The target is a DNA mismatch repair protein MutS-like N-terminal domain-containing protein from Bacteroidales.

Target sequence: METNNQNQEKSLLESYNWMKSKHPDAVFLFRSGDSYEAYKGDAERIGHTLSIGVSKESVGDMGTIPVVSFPMADLDVNLPKLIRKGLRVAICDKR

Starting nanobody, numbered sequentially: QVQLQESGGGLVQPGGSLRLSCAASGSISRIFLMGWYRQDPGKGRELVALIDEDGDTLYAGSVKGRFTISRDNAKNTVYLEMSSLKPEDTAVYYCNALIYDSVGRLIQFWGQGTQVTVSS

All structures and mutation effects here come from computation, not from experiment.

## Positions 58 and 106

What happens if we mutate the binder's leucine 58 to tyrosine in CDR2 and leucine 106 to phenylalanine in CDR3? The mutant ranks far lower, so the starting nanobody remains the parent sequence, our best so far.

Tyr58 still touches target Trp18 and now hydrogen-bonds to target Glu14. Phe106 keeps its backbone hydrogen bonds to target Val89 and Ile91 but loses contact with target His23, as does binder Tyr100. With two mutations together, we cannot blame either alone.

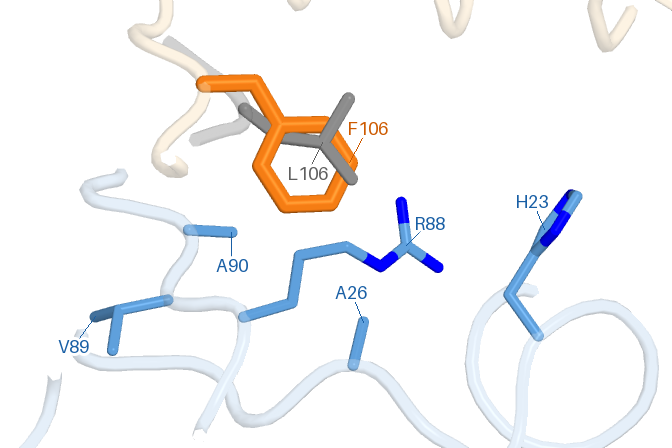
Leucine 106 (gray) to phenylalanine (orange), with target His23, Val89 and Ala90 among the blue residues. Throughout, dashed lines are the polar contacts of just the one model drawn; the description keeps to bonds found in a majority of the models.

## Position 52

What about aspartate 52 to tyrosine, in CDR2? Predicted affinity is much lower. Asp52 rests against target Trp18 and forms a salt bridge with target Lys22. The mutant cannot be placed reliably, but losing the negative charge is a plausible cause.

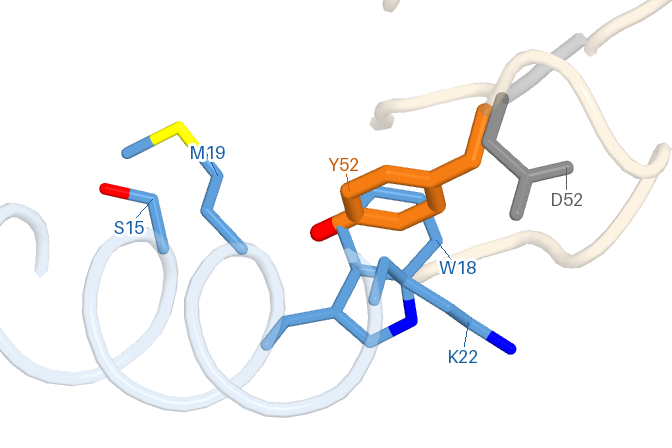
Aspartate 52 to tyrosine, overlaid on the parent's pose beside target Trp18 and Lys22.

## Position 58

How does leucine 58 to valine fare? It is predicted to diminish binding sharply. Leu58 lies against target Glu14 and Trp18. No dependable complex emerges, so we can only infer that the shorter valine fails to reach them.

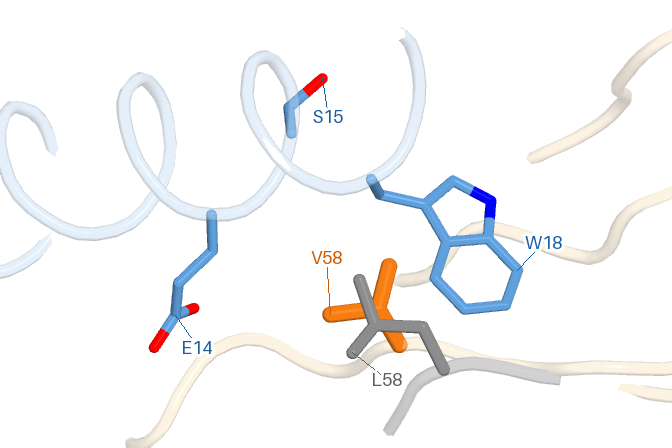
Leucine 58 to valine, near target Glu14 and Trp18.

## Position 56

What would you expect from aspartate 56 to tyrosine, also in CDR2? This mutant ranks far lower. Asp56 supplies another salt bridge to target Lys22. The new geometry is uncertain, but the result suggests that this lysine favors having both acidic partners.

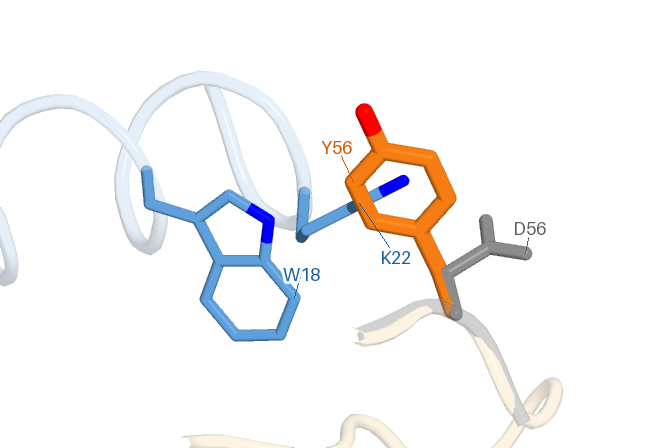
Aspartate 56 to tyrosine, overlaid on the parent's pose beside target Trp18 and Lys22.

## Position 58 again

And if we change leucine 58 to glycine? That is predicted to be very harmful, and the binding mode is unresolved. Glycine has no side chain to cover target Glu14 and Trp18, and it may also loosen the backbone.

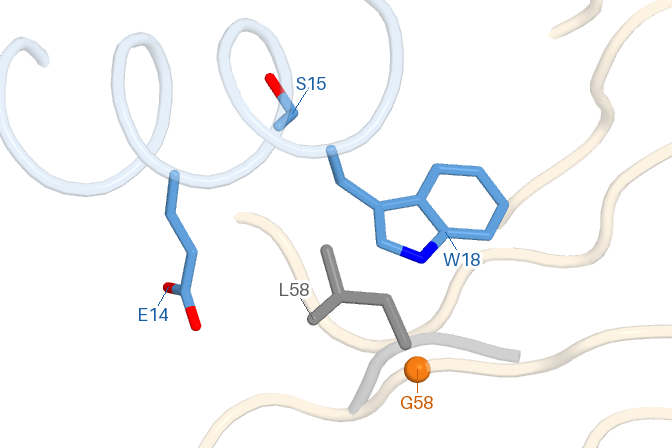
Leucine 58 to glycine, overlaid on the parent's pose beside target Glu14 and Trp18.

## Position 50

What does leucine 50 to valine do in CDR2? Predicted affinity is far lower. Leu50 sits against target Ser15 and Trp18. We have no trustworthy structure for the mutant, but since valine is also hydrophobic, reach or shape probably matters.

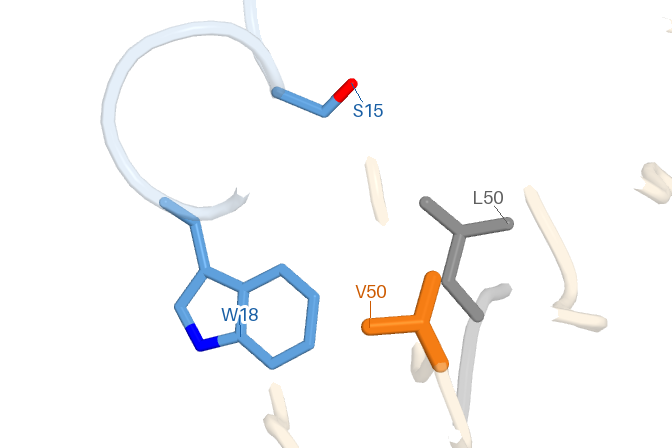
Leucine 50 to valine, near target Ser15 and Trp18.

## Position 100

Turning to CDR3, how does tyrosine 100 to asparagine compare? It ranks much lower. Tyr100 hydrogen-bonds to target His23, whereas Asn100 only grazes target Arg88. Binder Arg30 also ends up near that arginine, and binder Leu58 loses contact with target Glu14. Charge repulsion and lost contacts may both contribute.

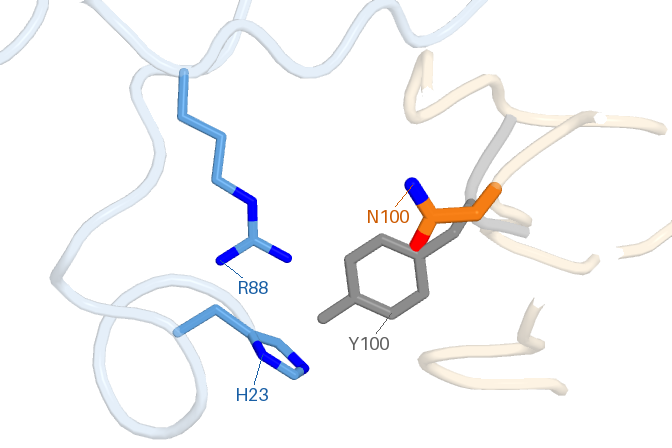
Tyrosine 100 to asparagine, near target His23 and Arg88.

## Positions 58 and 59

What if we combine leucine 58 to proline with tyrosine 59 to glutamate? The pair is predicted to diminish binding greatly, and no clear arrangement emerges. Leu58 covers target Glu14 and Trp18, while Tyr59 just brushes Glu14. Proline might distort CDR2, or the new glutamate might repel Glu14.

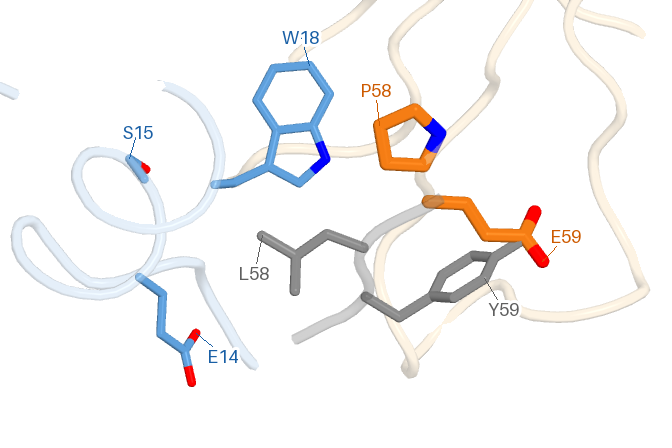
Leucine 58 to proline and tyrosine 59 to glutamate, near target Glu14 and Trp18.

## Position 106

Where does leucine 106 to valine land? It ranks far below the parent sequence. Leu106 fits against target His23 and Ala90 while its backbone pairs with the target strand at Val89 and Ile91. Valine branches closer to the backbone and may fit poorly, though its placement is uncertain.

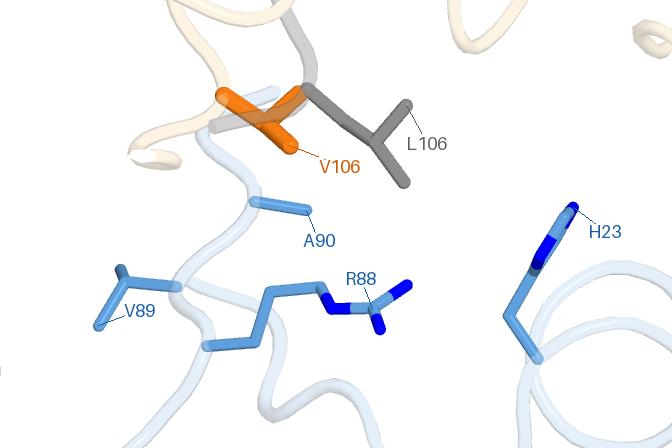
Leucine 106 to valine, near target His23, Val89 and Ala90.

## Position 32

What follows from phenylalanine 32 to glycine, in CDR1? It is predicted to boost binding, and this mutant becomes the parent sequence.

Phe32 leans on target Lys22 and His23, whereas Gly32 makes no lasting contact. Its neighbor Leu33, however, now reaches both residues and target Trp18. Removing the ring may let the loop settle against the target helix, apparently outweighing the lost hydrogen bond between binder Tyr100 and target His23.

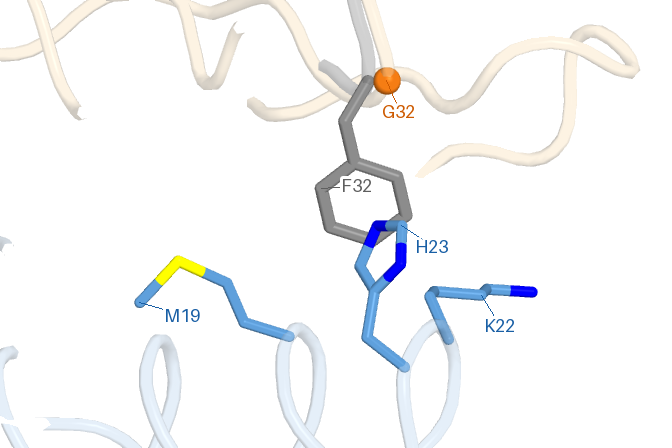
Phenylalanine 32 to glycine, near target Met19, Lys22 and His23.

## Positions 33 and 106

On this new parent, what do leucine 33 to tyrosine and leucine 106 to proline do? Predicted affinity is much lower. Tyr33 keeps most of leucine's contacts but loses target Lys22, and binder Asp52 loses its salt bridge to that lysine. Pro106 still touches target Ala90, but the backbone bonds to target Val89 and Ile91 disappear. Proline lacks an amide hydrogen, which probably disrupts strand pairing, although either mutation could contribute.

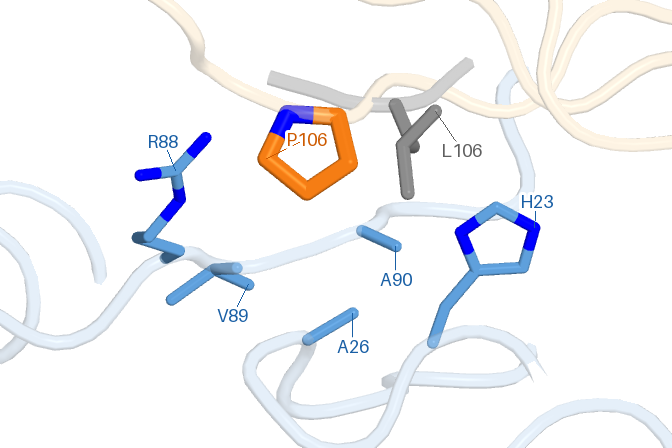
Leucine 106 to proline, near target Arg88, Val89 and Ala90.

## Position 51

How about isoleucine 51 to tyrosine, in CDR2? This is predicted to be very harmful. Ile51 hardly meets target Trp18, and the mutant has no reliable bound structure, so the contacts do not explain the result.

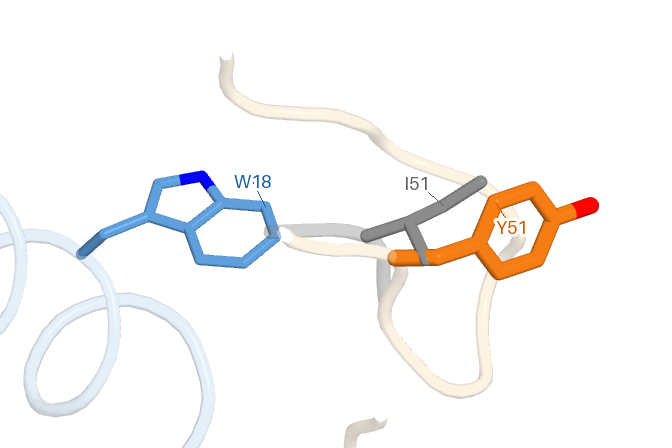
Isoleucine 51 to tyrosine, near target Trp18.

## Positions 33 and 50

What comes of pairing leucine 33 to phenylalanine with leucine 50 to arginine? The mutant ranks far lower, with no settled position on the target. Both leucines touch target Trp18. A larger ring could crowd that region, or arginine could bury an unpaired charge, but we cannot separate the two.

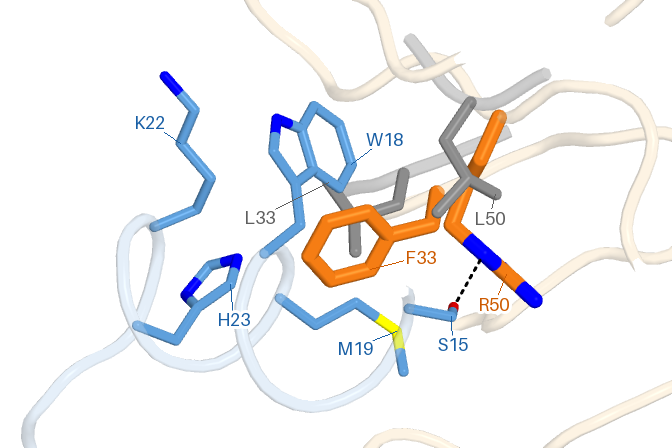
Leucine 33 to phenylalanine and leucine 50 to arginine, near target Ser15, Trp18 and His23.

## Position 106 again

Which way does leucine 106 to lysine go? It is predicted to diminish binding substantially. In this parent, Leu106 touches target His23, Arg88 and Ala90. Lysine's position is uncertain, but a positive charge beside Arg88 is probably unfavorable.

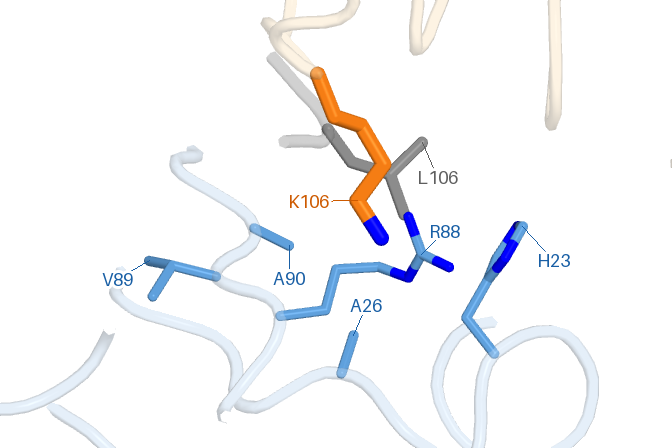
Leucine 106 to lysine, overlaid on the parent's pose beside target His23, Arg88 and Ala90.

## Positions 56 and 107

What do you expect from aspartate 56 to isoleucine plus isoleucine 107 to proline? Predicted affinity is far lower, and the complex is poorly defined. The first mutation removes a charge paired with target Lys22. The second replaces a CDR3 residue resting on target Ile91 and may disturb the adjacent strand pairing.

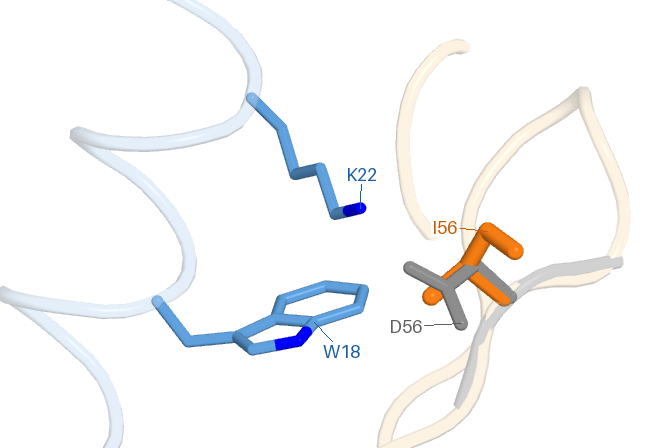
Aspartate 56 to isoleucine, overlaid on the parent's pose beside target Trp18 and Lys22.

## Positions 52 and 98

And aspartate 52 to methionine with leucine 98 to isoleucine? This mutant ranks much lower and yields no convincing complex. Leu98, in CDR3, only skims target His23, Phe28 and Cys92. Losing Asp52's salt bridge to target Lys22 would fit the earlier tyrosine result at 52, though neither mutation is isolated here.

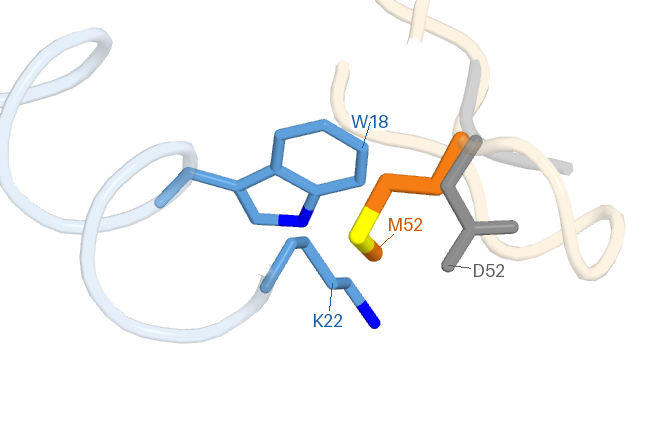
Aspartate 52 to methionine, overlaid on the parent's pose beside target Trp18 and Lys22.

## Positions 33 and 58

What happens with leucine 33 to aspartate and leucine 58 to tyrosine? Together they are predicted to be helpful, and both enter the parent sequence.

Asp33 trades leucine's broad packing for hydrogen bonds to target Trp18 and His23. Tyr58 keeps leucine's contacts with target Glu14 and Trp18 and adds a hydrogen bond to Glu14. Matching these polar groups plausibly helps, but neither mutation earns the credit alone. Tyr58 also appears in our first mutant, which suggests that the trouble there comes from Phe106 or the different background.

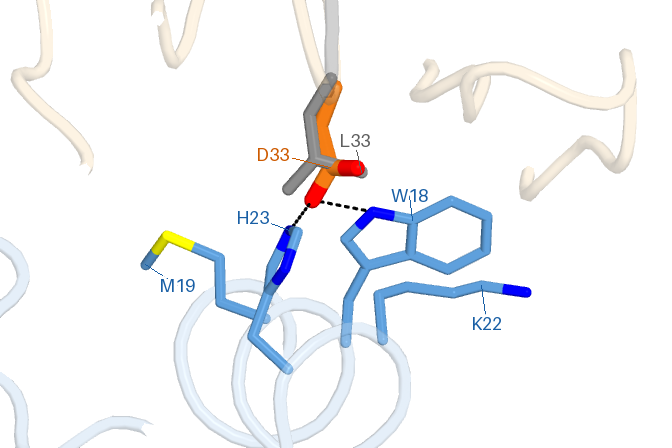
Leucine 33 to aspartate, near target Trp18, Lys22 and His23.

## Position 105

How does arginine 105 to isoleucine fare in CDR3? Predicted affinity is higher, so we keep it. Arg105 touches target Leu79, whereas Ile105 nestles against target Leu79, Ile83 and Ile91. A branched hydrocarbon probably suits this hydrophobic patch better than a charged side chain, even though binder Ile107 loses its contact with Ile91.

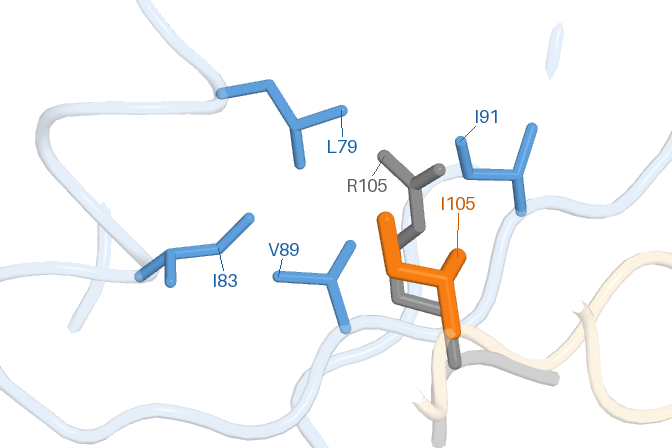
Arginine 105 to isoleucine, near target Leu79, Ile83 and Ile91.

## What does this target want?

The best design carries Gly32, Asp33, Tyr58 and Ile105. It ranks far higher than the start, and its interface is predicted with confidence.

Its sequence: QVQLQESGGGLVQPGGSLRLSCAASGSISRIGDMGWYRQDPGKGRELVALIDEDGDTYYAGSVKGRFTISRDNAKNTVYLEMSSLKPEDTAVYYCNALIYDSVGILIQFWGQGTQVTVSS

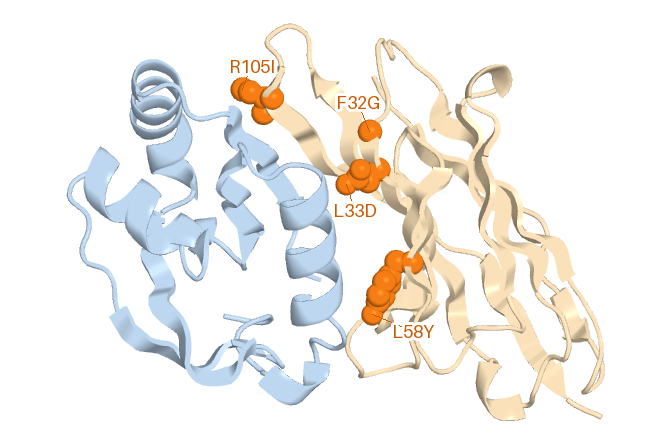
The final complex, with the target pale blue, the binder pale orange and the mutated side chains as orange spheres.

Along the target helix bearing Glu14, Trp18 and Lys22, the predictions favor acidic binder residues at 52 and 56 to meet the lysine, leucine at 50, and a large side chain at 58 to cover the tryptophan. They also favor glycine over phenylalanine at 32, and Asp33 together with Tyr58, which hydrogen-bond to target His23 and Glu14 respectively.

Along the target strand, they favor a CDR3 that pairs backbone to backbone through binder Leu106 and Gln108. Leucine is preferred over every replacement tried at 106, and hydrophobic isoleucine over arginine at 105.

The predictions argue against removing the charge at binder positions 52 or 56, shortening 50, 58 or 106, or introducing Tyr51, Asn100 or Lys106. Prolines at the interface also look unfavorable, although each appears only alongside another mutation.